Variants of an antibody Fv against a phosphoesterase

The target is a phosphoesterase: MKKILLISDTHGYLDPRLMPHITWADEVWHAGDIGKESVLDAIEALKPVRAVWGNIDSGEMRRRLKEELRFDCEGMDVWMTHIGGYPGRYDRRIVERLKKDPPGMFICGHSHILKVIYDKNLQLLHVNPGAAGKHGIHHVITAIRMEIDQGKVKELSIVEWPRKNISGSDPSNEPTPRLSGSPEGQE

The starting Fv, numbered sequentially along each chain: VH: EVQLVQSGAEVKKPGESLKISCKGSGYTFTIAFIGWVRQMPGKGLEWMGMIDLLEGETRYSPSFQGQVTISADKSITTAYLQWSSLKASDTAMYYCAKFPIPGIELEGRPWGQGTLVTVSS VL: DIVMTQTPLSSPVTLGQPASISCRSSQSLLDSDGENQLSWLQQRPGQPPRLLIYKASNRESGVPDRFSGSGAGTDFTLKISRVEAEDVGVYYCMQQRYLPYTFGGGTKVEIK

A model of the two together, with the target as the first chain:
Amino acid sequence: MKKILLISDTHGYLDPRLMPHITWADEVWHAGDIGKESVLDAIEALKPVRAVWGNIDSGEMRRRLKEELRFDCEGMDVWMTHIGGYPGRYDRRIVERLKKDPPGMFICGHSHILKVIYDKNLQLLHVNPGAAGKHGIHHVITAIRMEIDQGKVKELSIVEWPRKNISGSDPSNEPTPRLSGSPEGQE
Amino acid sequence: EVQLVQSGAEVKKPGESLKISCKGSGYTFTIAFIGWVRQMPGKGLEWMGMIDLLEGETRYSPSFQGQVTISADKSITTAYLQWSSLKASDTAMYYCAKFPIPGIELEGRPWGQGTLVTVSS
Amino acid sequence: DIVMTQTPLSSPVTLGQPASISCRSSQSLLDSDGENQLSWLQQRPGQPPRLLIYKASNRESGVPDRFSGSGAGTDFTLKISRVEAEDVGVYYCMQQRYLPYTFGGGTKVEIK
């Protein structure tokens, strides 16, 4: 069994509210648009990281990381890339390869929209963790926690906070209680 | 520990509307269907339908399609079961429960405590 | 719709003795991952249903090990190795392979 924290689109900001979830995880997966190497370095100091670069990431980040990762996690075949689309509208770069050799799980970022969709035609789970940074038009910050074992997702949970509490802090807008408050996890 | 907490018992007359609720407790929002199950007095269990709290997709048993409305408010982790016009035959205990989404196992599958709906003239 | 047939309808059992409940489905419940999508529920008098067993043989967290599930395809069994007073109630099988999900008619377990 492995505990995974999946994040994306940090855009150079590692939200401190992610720290209990990084502590909970065995590994952190980052689906791109990291923004700054300091974000990746801070996570790697605590946990093993699997990361891809996204469309905003610099040439240094692109030399450090790949555009796509394909790997095994506890028997789950995982394919992660920043821009890949979603079921019914996969990106042209990806779609034929997905049809020919579908993974068990296909992870994207980019849209800043949290999605968890099972693709019946390809028999894969599509996951987008949404945006964990303070930039974008969406009013929430999200991440996904997953437990993976024996080639299966045993549990998948959303962690969510209001975006507007980041700049210029307003105590009256303290976090919506939709996230785990414990660094030890919620099992 | 995740629990499902349902709204309280209801006593209604035929023709009245009703909306009952099922709220998840705890801070972790686990991805699952919330389903509704009817138990008529002295009878077994009947699956009515379910809703994906994240995506909002509903699925109905053919026996209940068009008879009830299942809805959700993701922001408060709540699912609803609603009648526009109750009948005496709607008198039953109604339970909510978590059901797994394709591709995701669900280790905790709690049931709500039940909501007794009594419909009589 | 998948018809789920439970036997017996009633199972009076001497305290401390085993009980066995059968469930048969009208179609195979084996999915493409090789899992049998059959659950067992317990409903104690005046209480909501409670999950005991999922995927035919997996015990839910917090369920005593005296409960065990077995079977595959269309034939499934729930066993209670040593019945206790708290085990009184109605037991249901439920299939989750095909929509609509369907339940067996129930088996009442009681102490004689």
């Amino acid at each position: 069994m492995k505990k995974i924290l999946l994040i994306s689109d940090t855009h150079g900001y590692l939200d401190p509210r992610l720290m209990p979830h990084i502590t909970w995880a065995d590994e952190v997966w980052h689906a791109g648009d990291i923004g700054k190497e300091s974000v990746l370095d801070a996570i790697e100091a605590l946990k093993p990281v699997r990361a891809v670069w996204g469309n905003i990431d610099s040439g240094e980040m692109r030399r450090r990381l790949k555009e796509e990762l394909r790997f095994d996690c506890e028997g789950m075949d995982v394919w992660m890339t920043h821009i890949g689309g979603y079921p019914g509208r996969y990106d042209r770069r990806i779609v034929e390869r997905l049809k020919k050799d579908p993974p068990g799980m296909f992870i994207c970022g980019h849209s800043h929209i949290l999605k968890v969709i099972y693709d019946k035609n390809l028999q894969l789970l599509h996951v987008n963790p949404g945006a964990a940074g303070k930039h974008g038009i969406h009013h929430v910050i999200t991440a996904i926690r997953m437990e993976i074992d024996q080639g299966k997702v045993k549990e998948l949970s959303i962690v969510e906070w209001p975006r507007k509490n980041i700049s210029g802090s307003d105590p009256s807008n303290e976090p919506t209680p939709r996230l785990s408050g414990s660094p030890e996890g919620q099992e | 520990e995740v629990q499902l907490v349902q709204s309280g018992a209801e006593v209604k007359k035929p023709g009245e509307s009703l909306k009952i609720s099922c709220k998840g407790s705890g801070y972790t929002f686990t991805i699952a269907f919330i389903g509704w199950v009817r138990q008529m007095p002295g009878k077994g269990l009947e699956w009515m339908g379910m809703i994906d709290l994240l995506e909002g997709e509903t699925r109905y048993s053919p026996s209940f399609q068009g008879q009830v409305t299942i809805s959700a408010d993701k922001s408060i982790t709540t699912a609803y079961l609603q009648w526009s016009s109750l009948k005496a035959s709607d008198t039953a205990m109604y339970y909510c429960a978590k059901f797994p989404i394709p591709g995701i196992e669900l280790e905790g599958r709690p049931w709500g405590q039940g909501t007794l709906v009594t419909v009589s003239s | 719709d998948i018809v789920m047939t439970q036997t017996p309808l009633s199972s009076p059992v001497t305290l401390g003795q085993p009980a066995s409940i059968s469930c048969r489905s009208s179609q195979s419940l084996l999915d493409s991952d090789g899992e049998n999508q059959l659950s067992w529920l317990q409903q104690r008098p005046g209480q909501p249903p409670r999950l005991l067993i999922y995927k035919a043989s997996n015990r839910e967290s917090g369920v005593p090990d005296r409960f065990s599930g077995s079977g595959a395809g269309t034939d499934f069994t729930l066993k209670i190795s040593r019945v206790e007073a708290e085990d009184v109630g109605v037991y249901y099988c439920m299939q989750q392979r095909y929509l609509p999900y369907t339940f067996g008619g129930g088996t009442k377990v009681e102490i004689k």

All structures and effects on binding described here are computed predictions, not laboratory measurements.

What does heavy p.Thr30Ser do in CDR-H1? It is expected to give a weaker binder. Threonine hydrogen-bonds to target Glu155 and rests against it, while the serine variant cannot be placed reliably. Serine keeps the hydroxyl, so the missing methyl group may matter for packing or backbone shape.

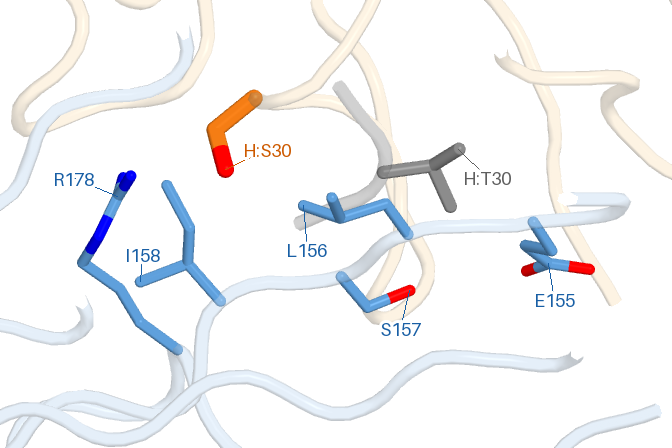
Heavy p.Thr30Ser is overlaid on the earlier pose near target Glu155, with the old side chain gray, the new one orange and target residues blue. These views use one predicted model apiece and draw its polar contacts as dashes; the discussion ignores those that don't recur across predictions.

How does heavy p.Tyr27Phe/light p.Asp33Ile fare? A much weaker binder is expected. Heavy Tyr27 in CDR-H1 only grazes target Pro177, and light Asp33 in CDR-L1 has no lasting contact. Both replacements remove polar groups, but the resulting pose is uncertain and this trial cannot separate their effects.

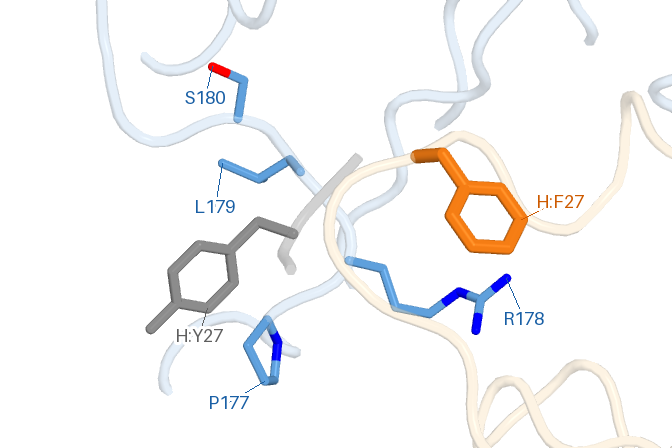
Heavy p.Tyr27Phe is overlaid on the earlier pose beside target Pro177 to Ser180.

What about heavy p.Tyr27Trp/p.Glu55Leu? This variant is expected to be a weaker binder. Tryptophan enlarges the ring near target Pro177, while leucine removes a CDR-H2 charge that brushes target Lys115, Val116 and Ile117. No dependable pose emerges, and either replacement could be responsible.

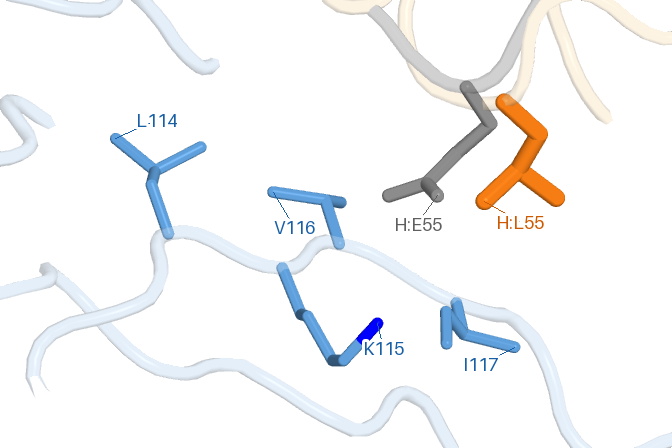
Heavy p.Glu55Leu is overlaid on the earlier pose beside target Leu114 to Ile117.

What follows from heavy p.Tyr27Phe/p.Ile31Val, both in CDR-H1? The pair is expected to make a far weaker binder. Heavy Ile31 shares a backbone hydrogen bond with target Leu156 and lies against Leu156 and Ile158. The variant loses a carbon here and a hydroxyl at heavy 27, but without a reliable pose, contacts cannot say which matters.

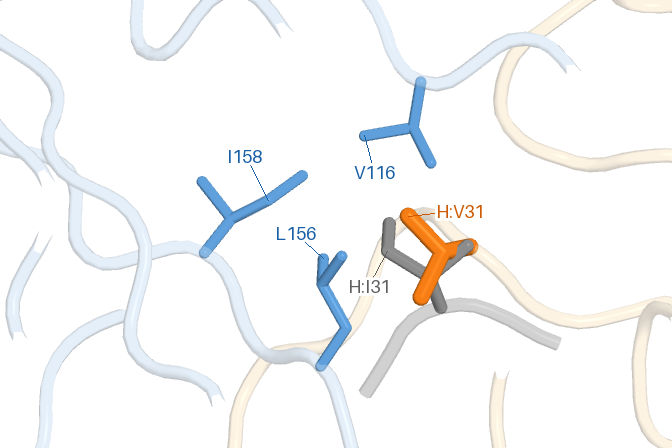
Heavy p.Ile31Val is overlaid on the earlier pose near target Val116, Leu156 and Ile158.

How does heavy p.Thr28Ser compare? It is expected to be a much weaker binder. This CDR-H1 threonine only skims target Ser157, and the variant has no trustworthy pose, so contacts do not explain the size of the loss. Threonine's branched side chain may favor the extended backbone that lets its neighbors pair with the target strand.

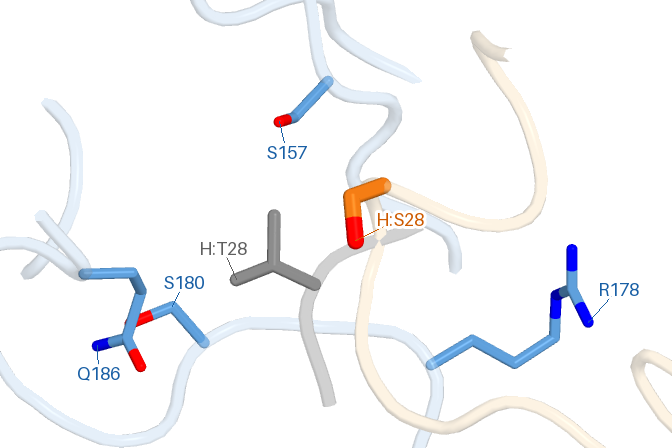
Heavy p.Thr28Ser is overlaid on the earlier pose near target Ser157 and Arg178.

What happens with heavy p.Glu55Asp in CDR-H2? Predicted binding is about the same. The shorter acid keeps the charge and trades glancing contacts with target Lys115 to Ile117 for an equally faint one with Gly181. The starting Fv remains the working design.

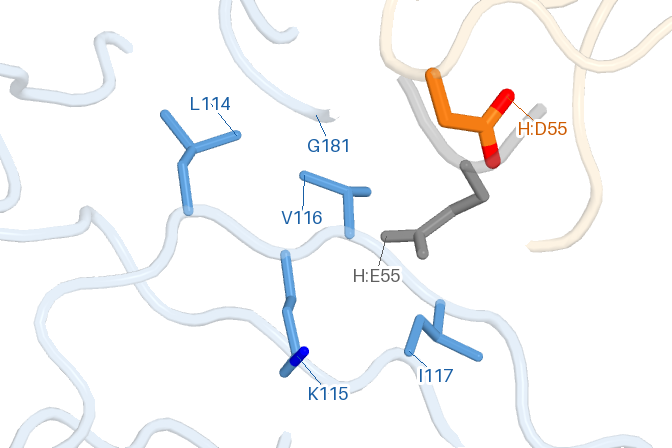
Heavy p.Glu55Asp is shown with target Leu114 to Ile117 and Gly181.

And heavy p.Tyr27Phe/p.Glu55Asp? Here a weaker binder is expected. Because the aspartate alone changes little, suspicion falls on the phenylalanine, which lacks tyrosine's polar hydroxyl. The variant's pose is unreliable, and tyrosine's slight contact with target Pro177 offers no clear explanation.

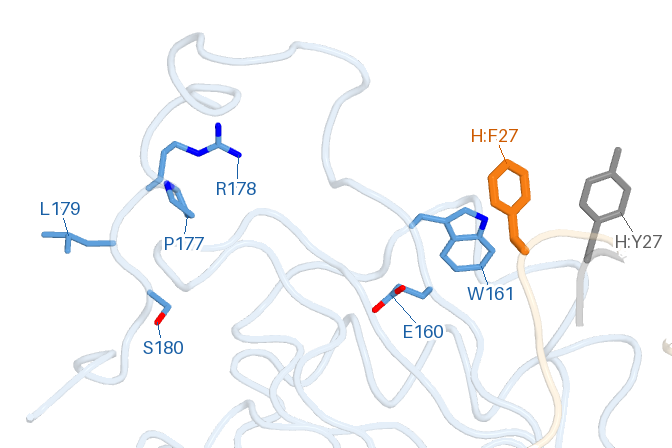
Heavy p.Tyr27Phe is shown with target Glu160, Trp161 and Pro177 to Ser180.

What does heavy p.Ile31Val do alone? It is expected to be a much stronger binder and becomes the working design. Valine keeps the backbone bond to target Leu156 and the packing against Leu156 and Ile158. The pose shifts: heavy Glu55 settles against target Val116 and Ile117, and heavy Ile104 reaches target Glu155, although heavy Thr30 loses its hydrogen bond. The smaller hydrophobic side chain may let the loops seat better. This also implicates heavy Phe27 in the earlier pairing with valine.

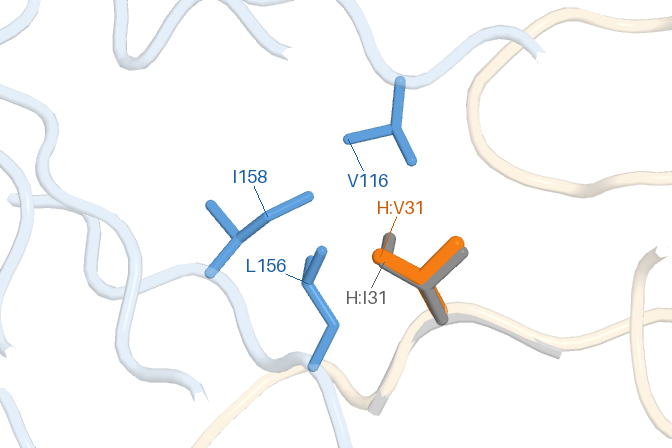
Heavy p.Ile31Val is shown with target Val116, Leu156 and Ile158.

What is the effect of light p.Gln96Glu in CDR-L3? The variant is expected to be a comparable binder, so the working design stands. Although the pose moves, neither the amide nor the acid makes steady contact with the target, which may be why the added charge matters little.

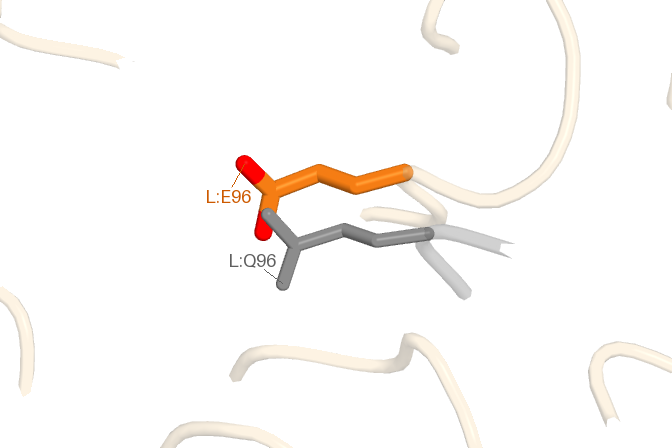
Light p.Gln96Glu is shown with no target residue near enough to draw.

How does heavy p.Gly103Asp fare in CDR-H3? A far weaker binder is expected. Glycine lightly touches target Tyr118, Leu125 and Val153, whereas the variant cannot be positioned with confidence. A charged side chain may fit poorly beside this largely hydrophobic patch, or the loop may need glycine's backbone freedom.

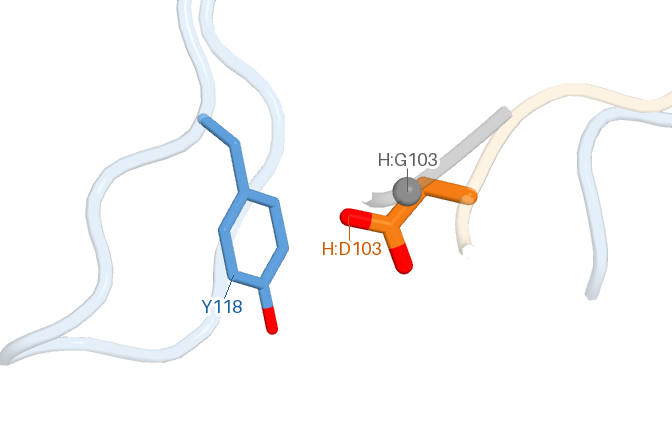
Heavy p.Gly103Asp is overlaid on the earlier pose beside target Tyr118.

What comes of reversing a CDR-H3 charge with heavy p.Glu107Lys? The result is expected to be a stronger binder and is carried forward. Glutamate only brushes target Lys154 and Glu155, while lysine forms a salt bridge with Glu147 and lies along Glu155. Matching these acidic residues with a positive charge plausibly outweighs the contact that heavy Ile104 loses with target Val153 as the pose adjusts.

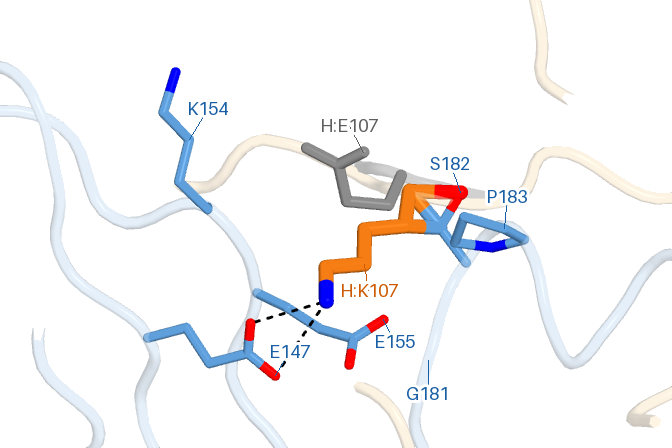
Heavy p.Glu107Lys is shown near target Glu147, Lys154 and Glu155, with the old binder overlaid on the new pose.

What does heavy p.Phe29Trp bring to CDR-H1? It is expected to be a similarly strong binder and is not kept. Both residues lean on target Ile158 and share a backbone hydrogen bond with it, so either ring seems to serve. The shifted pose adds a backbone bond between heavy Tyr27 and target Glu160, with no evident net benefit.

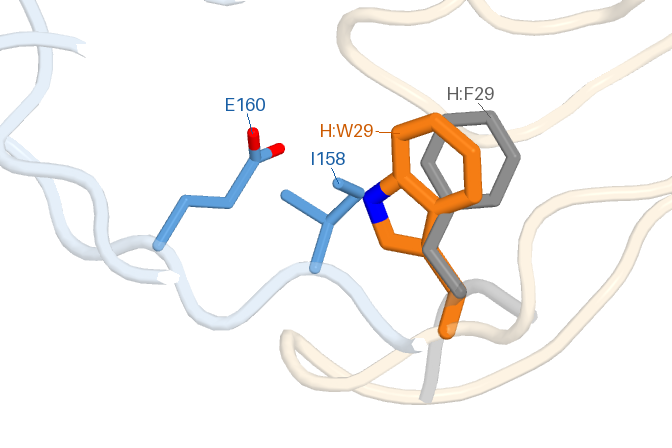
Heavy p.Phe29Trp is shown with target Ile158 and Glu160.

How does heavy p.Lys107Tyr compare? Tyrosine is expected to give a weaker binder. Its ring lies against target Glu147, Lys154 and Glu155, but the salt bridge is gone, suggesting that charge counts for more than packing here. The pose also moves, restoring heavy Ile104's contact with target Val153 but bringing heavy Arg59 near the likewise positive target Lys120.

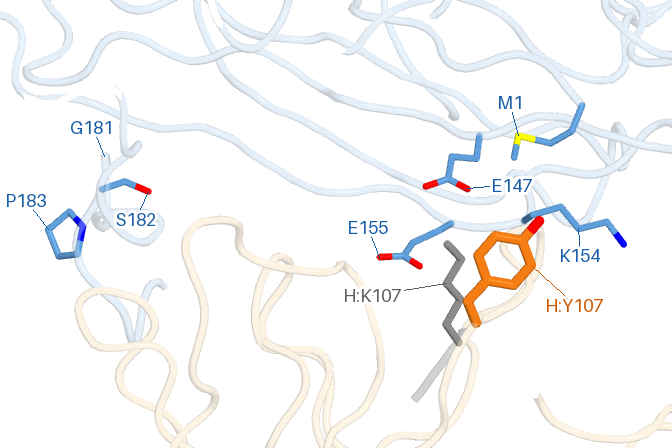
Heavy p.Lys107Tyr is shown with target Glu147, Lys154 and Glu155.

What happens in CDR-H3 with heavy p.Pro102Val? The variant is expected to be a much weaker binder. Valine retains proline's contact with target Tyr118, adds Ser182 and Glu184, and makes a backbone bond to Ser182. In the altered pose, heavy Phe33 and Met50 meet target Pro183, and heavy Thr30 regains its hydrogen bond. However, heavy Leu54 leaves target Leu114, and heavy Glu55 loses a hydrogen bond to the backbone of target Val116. The new contacts apparently cannot make up for those losses, or perhaps for proline's rigidity.

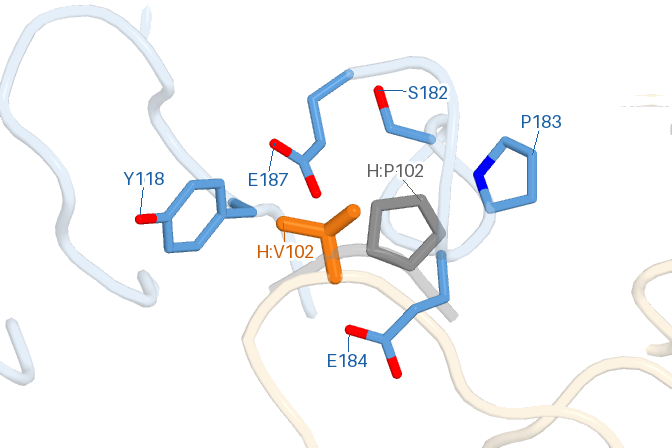
Heavy p.Pro102Val is shown near target Tyr118 and Ser182 to Glu184, with the old binder overlaid on the new pose.

What about heavy p.Tyr27Asn/light p.Gln96Glu? A stronger binder is expected, and both replacements are kept. Heavy Tyr27 rests on target Leu179 in the working design, yet in the shifted pose neither new residue holds a target contact, leaving the gain unexplained. The light replacement alone was neutral in an earlier design, which points tentatively to asparagine, though a joint effect is possible.

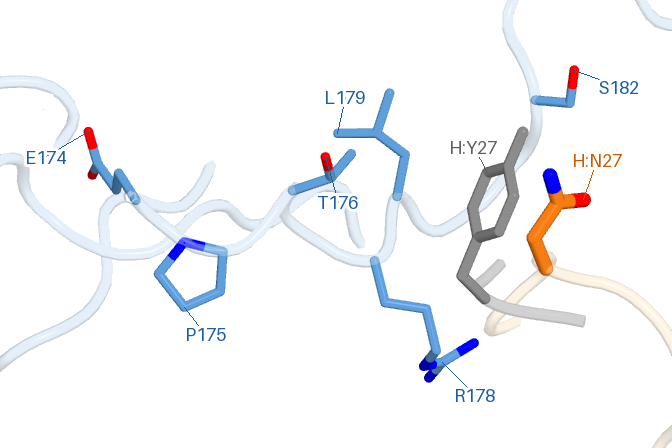
Heavy p.Tyr27Asn is shown with target Glu174 to Thr176, Arg178 and Leu179.

The best design overall carries heavy p.Tyr27Asn/p.Ile31Val/p.Glu107Lys and light p.Gln96Glu, and is expected to be a much stronger binder than the start, with a confidently modelled interface: VH: EVQLVQSGAEVKKPGESLKISCKGSGNTFTVAFIGWVRQMPGKGLEWMGMIDLLEGETRYSPSFQGQVTISADKSITTAYLQWSSLKASDTAMYYCAKFPIPGIELKGRPWGQGTLVTVSS VL: DIVMTQTPLSSPVTLGQPASISCRSSQSLLDSDGENQLSWLQQRPGQPPRLLIYKASNRESGVPDRFSGSGAGTDFTLKISRVEAEDVGVYYCMQERYLPYTFGGGTKVEIK

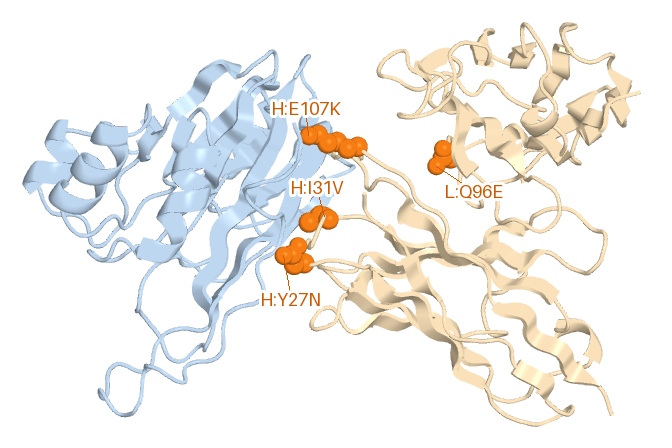
The final complex is shown with the target pale blue, the binder pale orange and the side chains that differ from the start as orange spheres.

The predictions favor a binder that pairs its backbone with the target's strands: heavy Phe29 with target Ile158, heavy Val31 with target Leu156, and heavy Glu105 with target Val153. In CDR-H1 they prefer threonine to serine at 28 and 30, accept either tested aromatic at 29, and prefer valine to isoleucine at 31. Hydrophobic heavy Leu54 covers target Leu114 and Val116, heavy Pro102 meets target Tyr118, and heavy Ile104 covers target Leu125 and Leu156.

Around this core, they favor an acid at heavy 105 facing target Lys154 and a lysine at heavy 107 facing target Glu147. Heavy Glu55 and light Ser32 add hydrogen bonds to target Val116 and Gln123, respectively. The predictions argue against aspartate in place of heavy Gly103, valine in place of heavy Pro102 and, on the evidence of paired replacements, phenylalanine at heavy 27.